User: The target is Toxin MazF, from Yersiniaceae.
Target sequence: MIEYVPDAGDVVWLRTANGHQVVLVISAQAYNRRVGRMLCCPVTVDLKGYPFEVPLGGDPASAALADQLTSLDWRPRDAQLRGRAEPPALNAVRKLAHVLIG
Starting antibody Fv, VH then VL, each chain numbered sequentially: VH: EVQLVESGGGLVQPGGSLRLSCAASGFSIRDRYVHWVRQAPGKGLEWVGAIFPYRGVKNYADSVKGRFTISADTSKNTAYLQMNSLRAEDTAVYYCARALLSFIYPILDYWGQGTLVTVSS VL: DIQMTQSPSSLSASVGDRVTITCRASQVPSRFIAWYQQKPGKAPKLLIYAASNLESGVPSRFSGSGSGTDFTLTISSLQPEDFATYYCQQDLLIPLTFGQGTKVEIK

Here is the predicted structure of the unmutated complex.
Amino acid sequence: MIEYVPDAGDVVWLRTANGHQVVLVISAQAYNRRVGRMLCCPVTVDLKGYPFEVPLGGDPASAALADQLTSLDWRPRDAQLRGRAEPPALNAVRKLAHVLIG
Amino acid sequence: EVQLVESGGGLVQPGGSLRLSCAASGFSIRDRYVHWVRQAPGKGLEWVGAIFPYRGVKNYADSVKGRFTISADTSKNTAYLQMNSLRAEDTAVYYCARALLSFIYPILDYWGQGTLVTVSS
Amino acid sequence: DIQMTQSPSSLSASVGDRVTITCRASQVPSRFIAWYQQKPGKAPKLLIYAASNLESGVPSRFSGSGSGTDFTLTISSLQPEDFATYYCQQDLLIPLTFGQGTKVEIK
């Protein structure tokens, strides 16, 4: 049985101290496997029309928060695959992140 | 129209093997969890396992780990449940179900009609 | 694992009655609760997801509520087609788990 390793485009559930968090994985699987961390953006259904909300679709409708890029340890958080973002949505998140980082 | 059709059920002796199929239409199984849920005669629902085909992610209930294997062939849009070392308590109607595309709330929105597996000695 | 304890196991009711079915989770499921209806010989049908959201095409007489570990399915005015078995399910953690079911029978 091979261990689940998050890959770019995966939408992943993570255990937290007070419940859970859902994130869109941005960094490549090879990095995530080797380092045990991943770059990711939060996913929310609390949509406010914020410019950095990138629609992912789904029911209820969800979005990734492209400006809230972070690095997380995914193994101790019991990462579980929930789904995958469509390529245009992942690309939009990457583009917005690039704009912010320069 | 979304549809799931199970097949391959039948009568089998304890210790035997059986392979179930779940043929999907109206959507691609590639980027969706497909779940197996069973129901023993007169009893409640029991989750058996699931697969996310594109990523090859599989999960199993403890009661079937090591005996059952879930697989998928995306070119045929079909998921499979290989059942080995069958026991009397595996007797049930086996359903396959699709997970709704909901990144927050994974739910089973479409179910097949079920296929009966009877394990008797 | 999260265990789901459903009550009652069965109930008898008349058309027009208000019916309440409860489900208790062994751990807080963070509102990852679904409710299903199953008629004899048929597959389960999704009624409620995320504790309180009505699935498309489900009559408005069905509602879900609850928080913490305690969740409720309510049928405000029972109809003849509502005589069935109802299951709650948590979908926060693998393995997914169901309550043992509540059979709603005609009085």
Every structure and binding outcome discussed here is computed, not measured in a laboratory.
First step: Tyr33Leu + Arg55Ser in VH, with Tyr49Glu + Ile94Met in VL. Tyr33 (CDR-H1) packs on the target's Leu81 and Arg82 and hydrogen-bonds to Leu81's backbone. Arg55 (CDR-H2) forms a salt bridge with the target's Asp10, hydrogen-bonds to Val5's backbone, and packs on Leu81 and Arg84. VL Tyr49 (framework) and Ile94 (CDR-L3) lightly touch the target's Asp59 and Gln80. Is this an upgrade?

Reply: No, a large predicted downgrade, so the baseline stays as it was. The model finds no binding arrangement it can trust, so no new contacts can be read. One likely factor is that Ser55, short and uncharged, can't keep the salt bridge with Asp10.

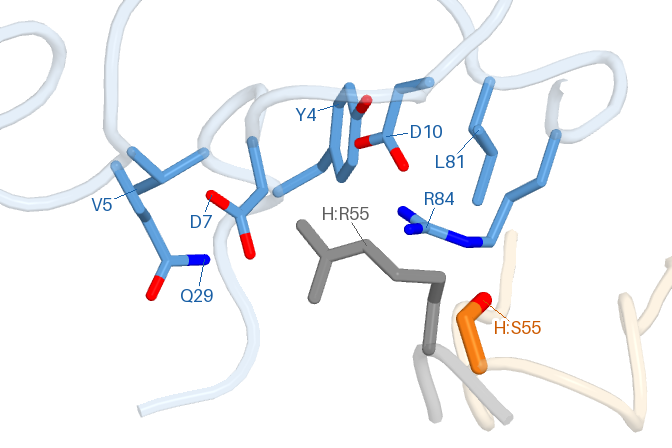
VH Arg55Ser, with the old side chain in gray, the new one in orange and target residues including Asp10, Leu81 and Arg84 in blue. The close-ups each come from a single predicted structure, whose polar contacts are dashed; only those that persist from model to model count as bonds in the text.

User: Next, in VH: Phe52Leu + Leu100Thr + Phe103Tyr. Phe52 (CDR-H2) packs on the target's Leu81, Gly83 and Arg84. In CDR-H3, Leu100 packs on Asp59, and Phe103 on Val11, Leu56, Gly83 and Arg84. Would this variant outcompete the baseline?

Reply: No, plausibly it would lose, and by a wide predicted margin. The baseline is unchanged. Again no reliable pose emerges. Perhaps Tyr103's added hydroxyl suits the greasy surroundings of Val11 and Leu56 poorly, but the three substitutions can't be separated.

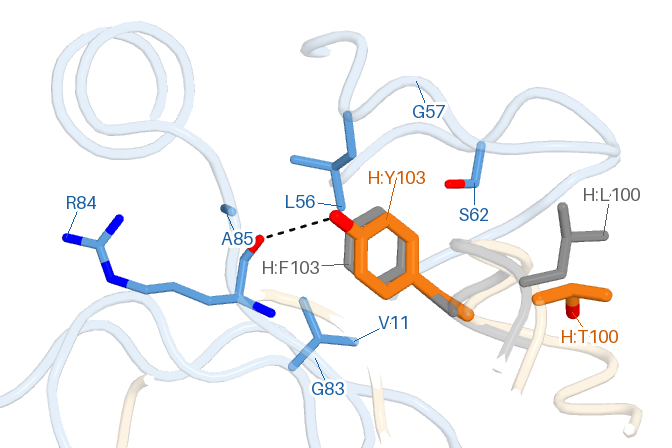
VH Phe103Tyr and Leu100Thr, with target residues including Val11, Leu56, Gly83 and Arg84.

User: Now VL alone: Ser30Asp + Tyr49Arg + Leu92Ala. Ser30 (CDR-L1) and Tyr49 lightly touch the target's His20 and Asp59. Leu92 (CDR-L3) packs on Trp13, and its backbone hydrogen-bonds to Arg82. What's the effect on binding?

Reply: Positive, and the predicted gain is large. All three substitutions join the baseline. Asp30 now packs on His20, Arg49 forms a salt bridge with Asp59, and Ile94's backbone gains a hydrogen bond to Gln80. Ala92 keeps its backbone bond but loses Trp13. The opposite charges of Arg49 and Asp59 probably help, though the step doesn't isolate them.

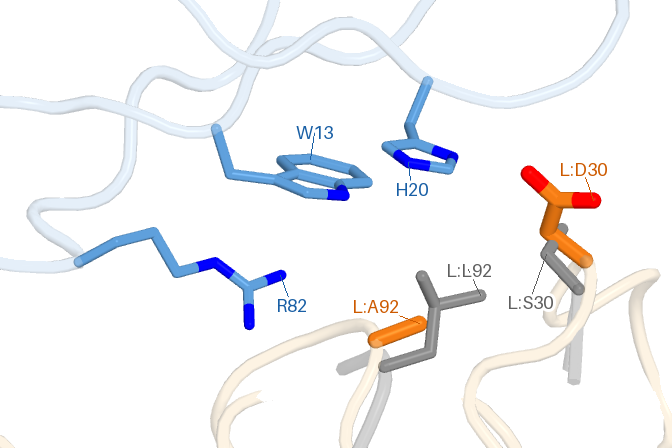
VL Leu92Ala and Ser30Asp, with the target's Trp13, His20 and Arg82.

User: Back to VH: Phe52Asp + Ser102Arg + Tyr105Arg. Phe52 still packs on the target's Leu81, Gly83 and Arg84. In CDR-H3, Ser102 hydrogen-bonds to Asp59's backbone and Tyr105 packs on Pro60. Would this hurt how the binder sticks?

Reply: Yes, it's predicted to hurt badly, and the baseline holds. No dependable pose results. Swapping an aromatic ring for a small charged group at 52 likely forfeits packing on Leu81, though the two new arginines may contribute too.

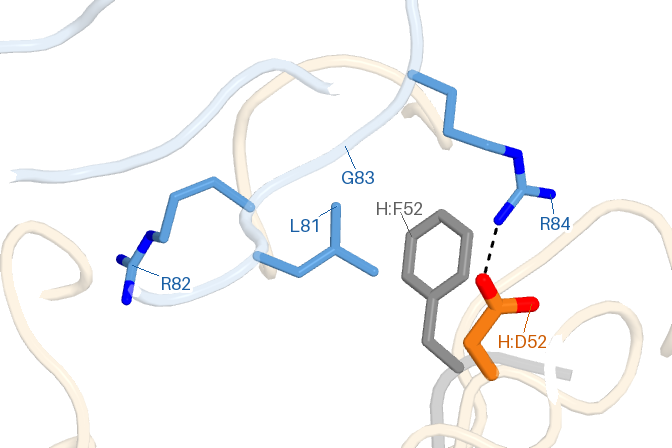
VH Phe52Asp, with the target's Leu81, Arg82, Gly83 and Arg84.

User: Then Tyr33Phe + Leu101Pro + Ile104Phe in VH, with Phe32Gln in VL. Tyr33 has the contacts described earlier. Leu101 (CDR-H3) pairs backbone to backbone with the target's Asp59, and Ile104 (CDR-H3) packs on Val22 and Val45. VL Phe32 (CDR-L1) has no steady contact in the current baseline. Is this a stronger binder?

Reply: Yes, predicted to be plainly stronger, so all four substitutions are carried forward. Phe104 still packs on Val22 and Val45 and now also reaches Val43 and Thr44. Phe33 keeps its packing but gives up the hydrogen bond, Pro101 keeps the backbone pairing, and Gln32 only grazes His20 and Arg82. Phe103 also gains Ser62. The larger nonpolar ring at 104 is a reasonable, unisolated explanation.

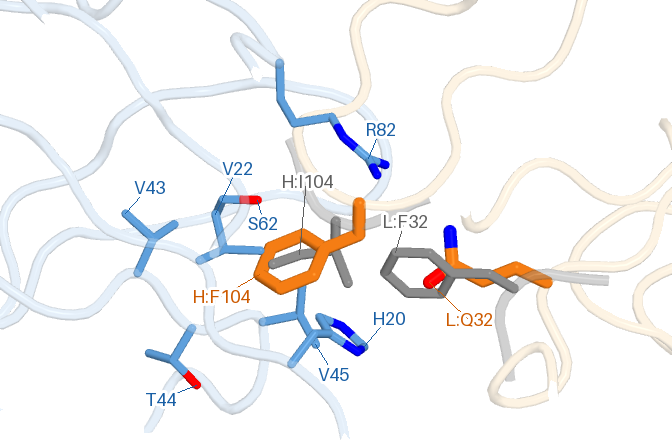
VH Ile104Phe and VL Phe32Gln, with target residues including His20, Val22, Val43, Thr44 and Val45.

User: In VH, Phe33Gln + Ser102Met + Tyr105Phe + Pro106Phe. Phe33 packs on the target's Leu81 and Arg82, Ser102 hydrogen-bonds to Asp59's backbone, Tyr105 packs on Pro60, and Pro106 (CDR-H3) on Arg82. Is it an upgrade?

Reply: No, a large predicted downgrade; the baseline stays. Gln33 trades its packing for a hydrogen bond to Arg82's backbone. Met102 packs on Asp59 without the hydrogen bond, and Pro101's backbone pairing with Asp59 disappears. Phe105 and Phe106 keep their packing. Losing polar contacts around Asp59 probably costs more than the added bulk returns.

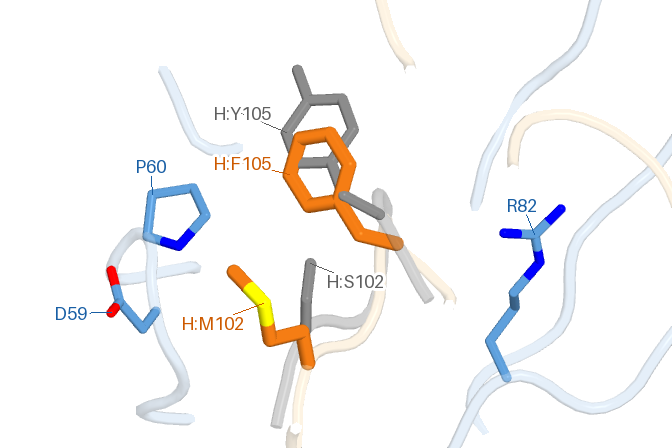
VH Ser102Met and Tyr105Phe, with the target's Asp59, Pro60 and Arg82.

User: Next, VH Tyr54His + Phe103Asn + Phe104Gly. Tyr54 (CDR-H2) packs on the target's Arg84. Phe103 packs on Val11, Leu56, Ser62 and Gly83, and Phe104 on Val22, Val43, Thr44 and Val45. Would this variant outcompete the baseline?

Reply: No, plausibly it would lose heavily, so the baseline is kept. The predicted pose shifts. His54 loses steady contact, Asn103 has only a backbone hydrogen bond to Arg82, and Gly104 merely brushes Arg82 and Gly83. With both CDR-H3 rings gone, little nonpolar surface is left to hold the loop, which fits the shift.

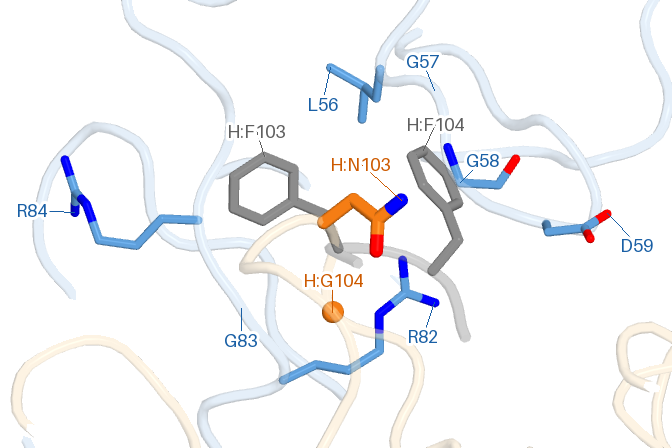
VH Phe103Asn and Phe104Gly, with the old binder laid onto the new pose, near target residues including Leu56, Asp59 and Arg82.

User: What about VH Phe52Asp + Tyr54Asp + Phe104Arg? The old residues make the contacts already given: Phe52 with the target's Leu81, Gly83 and Arg84, Tyr54 with Arg84, and Phe104 with the valines and Thr44. What's the effect?

Reply: Negative, with a large predicted loss, and the baseline remains. Asp52 and Asp54 both form salt bridges with Arg84, yet the pose shifts, Arg104 only skims Arg82, and Arg55 loses Asp10 and Leu81 packing. A charged side chain is likely a poor match for the nonpolar valines that Phe104 covers.

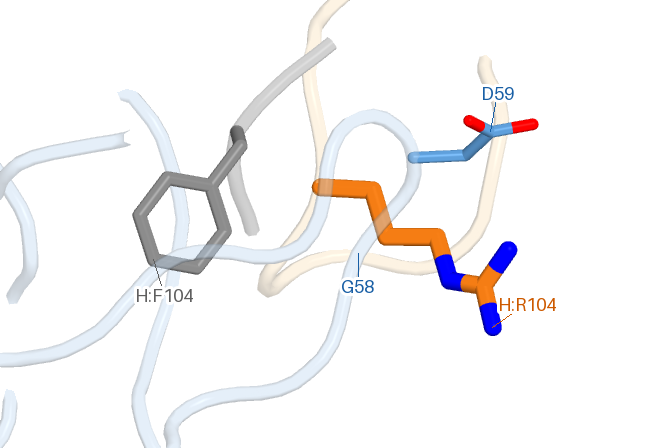
VH Phe104Arg, with the old binder laid onto the new pose, near the target's Gly58 and Asp59.

User: Now Ser102Gly + Tyr105Phe in VH, with Arg49Gly in VL. Ser102 hydrogen-bonds to the target's Asp59 backbone, Tyr105 packs on Pro60, and Arg49 holds its salt bridge with Asp59. Would this hurt binding?

Reply: Yes, it's predicted to hurt, plainly rather than drastically, and the baseline stands. Gly102 only grazes Gly58, Asp59 and Arg82, and Gly49 touches nothing steadily, while Phe105 still packs on Pro60. Glycine has no side chain to replace either polar contact with Asp59, which probably accounts for part of the loss.

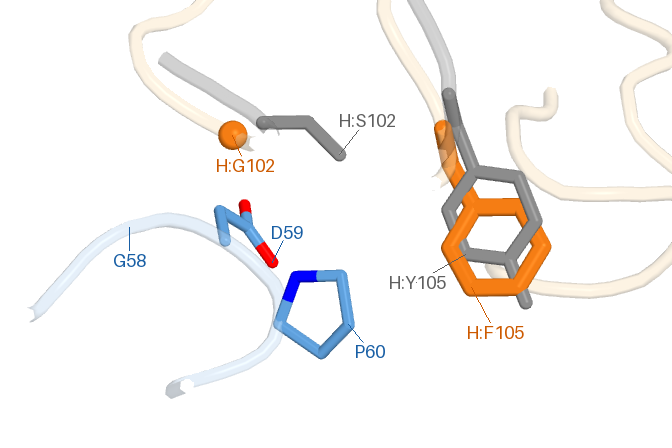
VH Ser102Gly and Tyr105Phe, with the target's Gly58, Asp59 and Pro60.

User: Then Arg55Asn + Tyr105Phe in VH, with Ile94Trp in VL. Arg55 bridges to the target's Asp10, bonds to Val5's backbone, and packs on Leu81 and Arg84. Tyr105 packs on Pro60, and Ile94 on Gln80. Is this a stronger binder?

Reply: No, it's predicted to be a plainly weaker binder, and the baseline is untouched. Phe105 and Trp94 preserve their packing, but Asn55 just grazes Leu81. The shorter, neutral side chain can't replace arginine's salt bridge, the likeliest cost here.

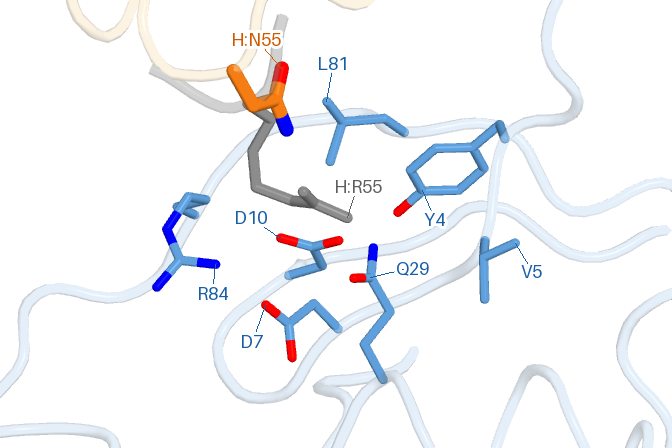
VH Arg55Asn, with target residues including Val5, Asp10, Leu81 and Arg84.

User: Next, Val57Tyr in VH + Ala92Leu and Leu93Arg in VL. Val57 (CDR-H2) packs on the target's Tyr4 and Leu81. Ala92's backbone hydrogen-bonds to Arg82, and Leu93 (CDR-L3) packs on Trp13. Is it an upgrade?

Reply: Yes, a plain predicted upgrade, and all three substitutions enter the baseline. Tyr57 adds packing on Gln80 and a hydrogen bond to Leu81's backbone. Leu92, restored to the starting residue, packs on Trp13 and His20, and its backbone now bonds to Trp13 as well as Arg82. Arg93 keeps Trp13 despite sitting near the like-charged Arg15. Tyrosine's ring plus hydroxyl plausibly helps at 57, but credit is shared.

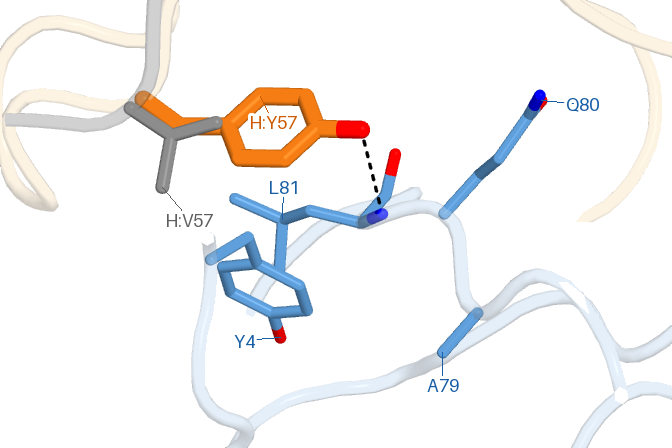
VH Val57Tyr, with the target's Tyr4, Ala79, Gln80 and Leu81.

User: Now Arg55Gly + Tyr57Met + Phe104Thr in VH, with Arg93Tyr in VL. Arg55 and Phe104 keep the contacts already described, Tyr57 has those just listed, and Arg93 packs on the target's Trp13. Would this outcompete the baseline?

Reply: No, plausibly it would lose by a large margin; the baseline doesn't change. No trustworthy pose forms. Small Thr104 probably can't cover the valines as phenylalanine does, though Gly55 also removes the partner of Asp10.

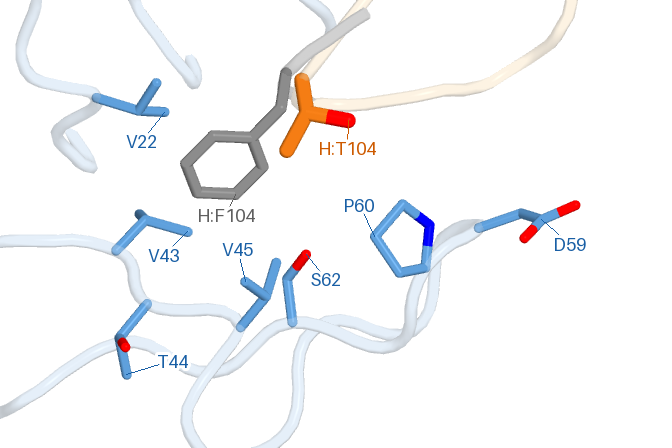
VH Phe104Thr, with target residues including Val22, Val43, Thr44 and Val45.

User: Try Phe33Trp + Arg55Gln in VH, with Leu92Lys + Ile94Thr in VL. Phe33 packs on the target's Leu81 and Arg82, and Arg55 is as before. Leu92 packs on Trp13 and His20, with backbone bonds to Trp13 and Arg82. Ile94 packs on Gln80 and has a backbone bond to it. The effect?

Reply: Negative, and strongly so by prediction. The baseline stays. Gln55 hydrogen-bonds to Asp10 and packs on Leu81, but the salt bridge and the Val5 bond are gone. Trp33 loses its Arg82 packing while bonding to that residue's backbone, Lys92 loses His20, and Thr94 hydrogen-bonds to Gln80 instead of packing. A neutral glutamine is likely a weaker partner for Asp10 than arginine.

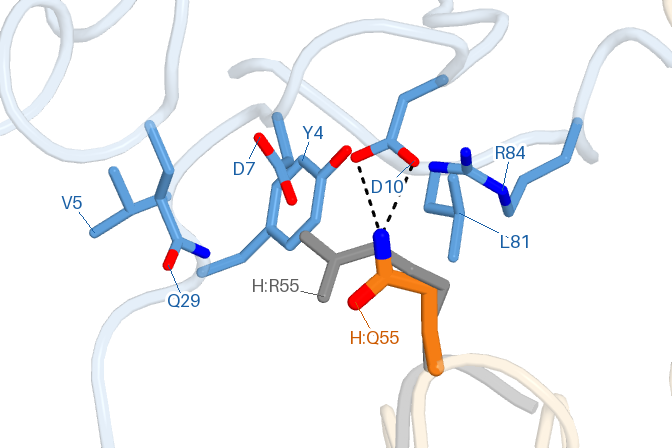
VH Arg55Gln, with target residues including Val5, Asp10, Leu81 and Arg84.

User: Next, Tyr54Glu + Arg55Tyr in VH, with Ile94Thr in VL. Tyr54 packs on the target's Arg84, while Arg55 and Ile94 have the contacts just discussed. Would this hurt?

Reply: Yes, it's predicted to hurt severely, and the baseline is retained. Glu54 finds no steady contact, even with Arg84 nearby. Tyr55 hydrogen-bonds to Asp10 and packs on Leu81, but loses Val5 and Arg84. Thr94 again bonds to Gln80. Tyrosine's lack of positive charge at 55 is one likely reason.

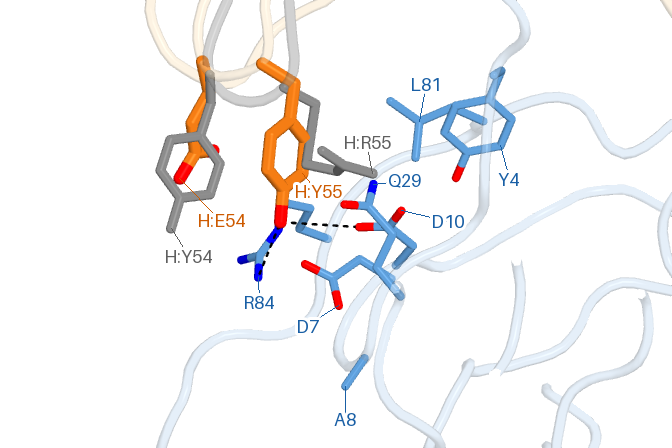
VH Arg55Tyr and Tyr54Glu, with target residues including Tyr4, Asp10, Leu81 and Arg84.

User: Then Tyr57Phe + Pro101Val + Tyr105Trp in VH, with Ile94Phe in VL. Tyr57 packs on the target's Tyr4, Gln80 and Leu81 and bonds to Leu81's backbone. Pro101 packs on Asp59 and pairs with its backbone. Tyr105 packs on Pro60, and Ile94 on Gln80. Is this a stronger binder?

Reply: No, it's predicted to be a much weaker binder, so the baseline persists. Most contacts survive. Phe57 loses the hydrogen bond for want of a hydroxyl, Val101 loses its packing but keeps the backbone pairing, and Phe103 swaps Ser62 for Arg84. These modest changes don't fully explain so large a drop.

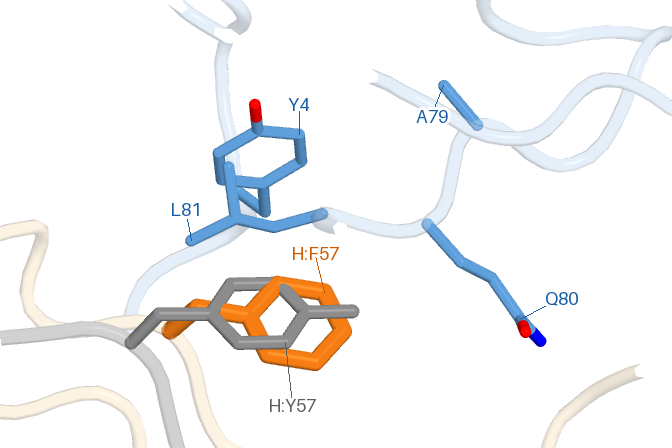
VH Tyr57Phe, with the target's Tyr4, Ala79, Gln80 and Leu81.

User: In VH, Phe33Met + Phe103Asp + Phe104Tyr. Phe33 packs on the target's Leu81 and Arg82, Phe103 on Val11, Leu56, Ser62 and Gly83, and Phe104 on Val22, Val43, Thr44 and Val45. An upgrade?

Reply: No, a large predicted downgrade, leaving the baseline in place. The pose shifts: Asp103 loses steady contact, Met33 barely reaches its old partners, and Tyr104 moves to Val11, Val43 and Ser62. VL Asn53 gains a hydrogen bond to Asp59, without rescuing the design. A charged aspartate likely suits the nonpolar Val11 and Leu56 badly.

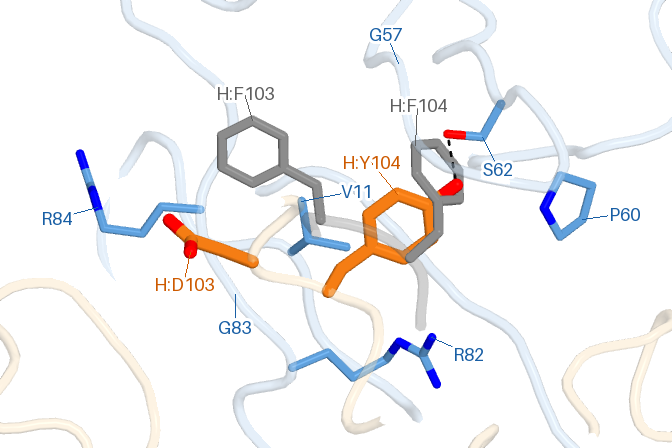
VH Phe104Tyr and Phe103Asp, with the old binder laid onto the new pose, near target residues including Val11, Ser62 and Arg82.

User: Next, Pro101Gln + Ser102Thr + Phe103Trp in VH, with Arg49Gln in VL. Pro101 and Ser102 both engage the target's Asp59, Phe103 has the packing just listed, and Arg49 forms the salt bridge with Asp59. Would this outcompete the baseline?

Reply: No, plausibly it would lose, again by a large predicted margin. The baseline stays. Trp103 keeps Val11 and Gly83, adds Arg84 and bonds to Gly57's backbone, but loses Leu56 and Ser62. Gln101 and Thr102 make only glancing contacts, Gln49 none that is steady, and Tyr105 leaves Pro60. The weakened hold on Asp59, including the lost charge pairing, is a likely cause.

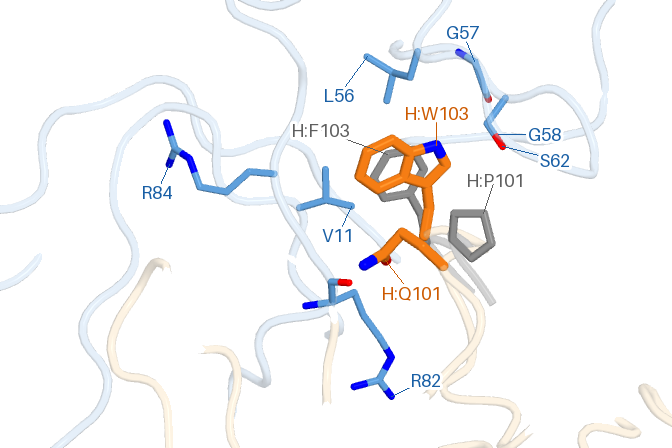
VH Phe103Trp and Pro101Gln, with target residues including Val11, Leu56, Gly57 and Arg84.

User: And Ser102Glu + Tyr105Thr in VH, with Asp30Glu + Leu92Ala in VL? Ser102 hydrogen-bonds to the target's Asp59 backbone, Tyr105 packs on Pro60, Asp30 on His20, and Leu92 on Trp13 and His20. The effect?

Reply: Negative, with a large predicted loss; the baseline is kept. Glu30 still packs on His20, but Glu102 and Thr105 only graze the target, Ala92 retains just its backbone bond to Arg82, and Pro101's pairing with Asp59 is lost. Placing negative Glu102 beside negative Asp59 is probably unfavorable.

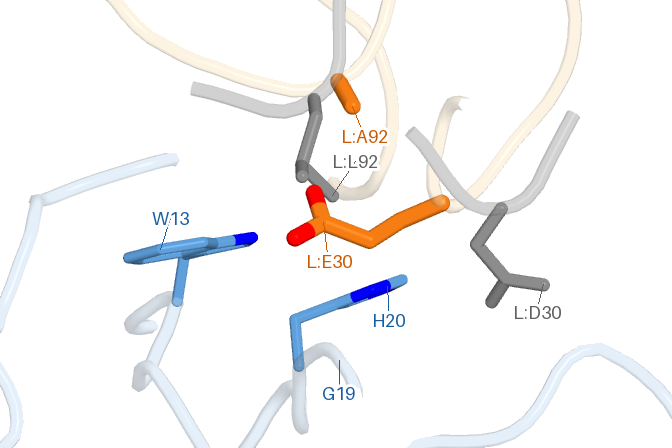
VL Leu92Ala and Asp30Glu, with the target's Trp13, Gly19 and His20.

User: Which design ends up best overall?

Reply: The one completed by the Val57Tyr + Ala92Leu + Leu93Arg step, predicted to be far better than the start. Relative to the start it carries Tyr33Phe, Val57Tyr, Leu101Pro and Ile104Phe in VH, and Ser30Asp, Phe32Gln, Tyr49Arg and Leu93Arg in VL.
Final sequence: VH: EVQLVESGGGLVQPGGSLRLSCAASGFSIRDRFVHWVRQAPGKGLEWVGAIFPYRGYKNYADSVKGRFTISADTSKNTAYLQMNSLRAEDTAVYYCARALPSFFYPILDYWGQGTLVTVSS VL: DIQMTQSPSSLSASVGDRVTITCRASQVPDRQIAWYQQKPGKAPKLLIRAASNLESGVPSRFSGSGSGTDFTLTISSLQPEDFATYYCQQDLRIPLTFGQGTKVEIK

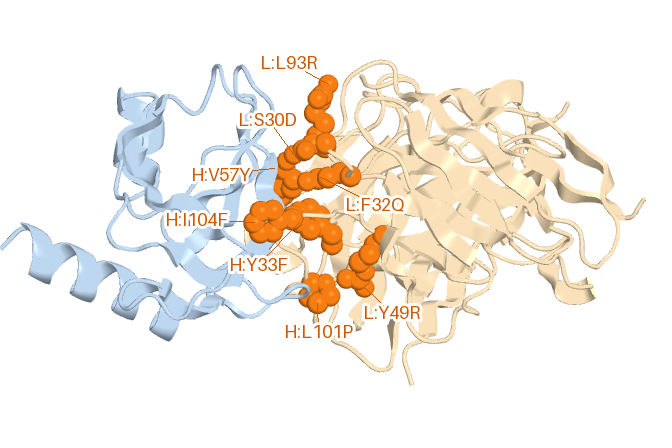
The whole final complex, with the target in pale blue, the binder in pale orange, and side chains that differ from the start as orange spheres.

User: So what does this target want from a binder?

Reply: The predictions favor aromatic packing in VH. Phe103 sits against the target's Val11 and Leu56, and Phe104 against Val22, Val43 and Val45; polar, charged or small replacements at either all fall in losing steps, as do Tyr and Trp at 103 and Tyr at 104. Phe52 and Tyr54 cover the Leu81 to Arg84 stretch, where acidic replacements lose even when they form salt bridges with Arg84. Position 33 favors Phe, and 57 favors Tyr, which combines packing with a hydrogen bond.

Charge matters at the edges. VH Arg55 is best kept for Asp10: Ser, Asn, Gly, Gln and Tyr all appear in losing steps. VL Arg49 suits Asp59, while Glu, Gly and Gln there accompany losses. Ser102 looks worth keeping for its hydrogen bond to Asp59's backbone, since larger, charged and smaller replacements all lose in company, and Pro101 beside it is also favored.

In VL, Asp30 and Leu92 serve His20 and Trp13, though Ala92 also appears in a winning step. Arg93 is tolerated against Trp13, and Ile94 is the safest choice beside Gln80.

What to avoid is charge against the valines, acid beside Asp59, and loss of Arg55. Because substitutions were always tried in groups, these are leanings for each position, not isolated proofs.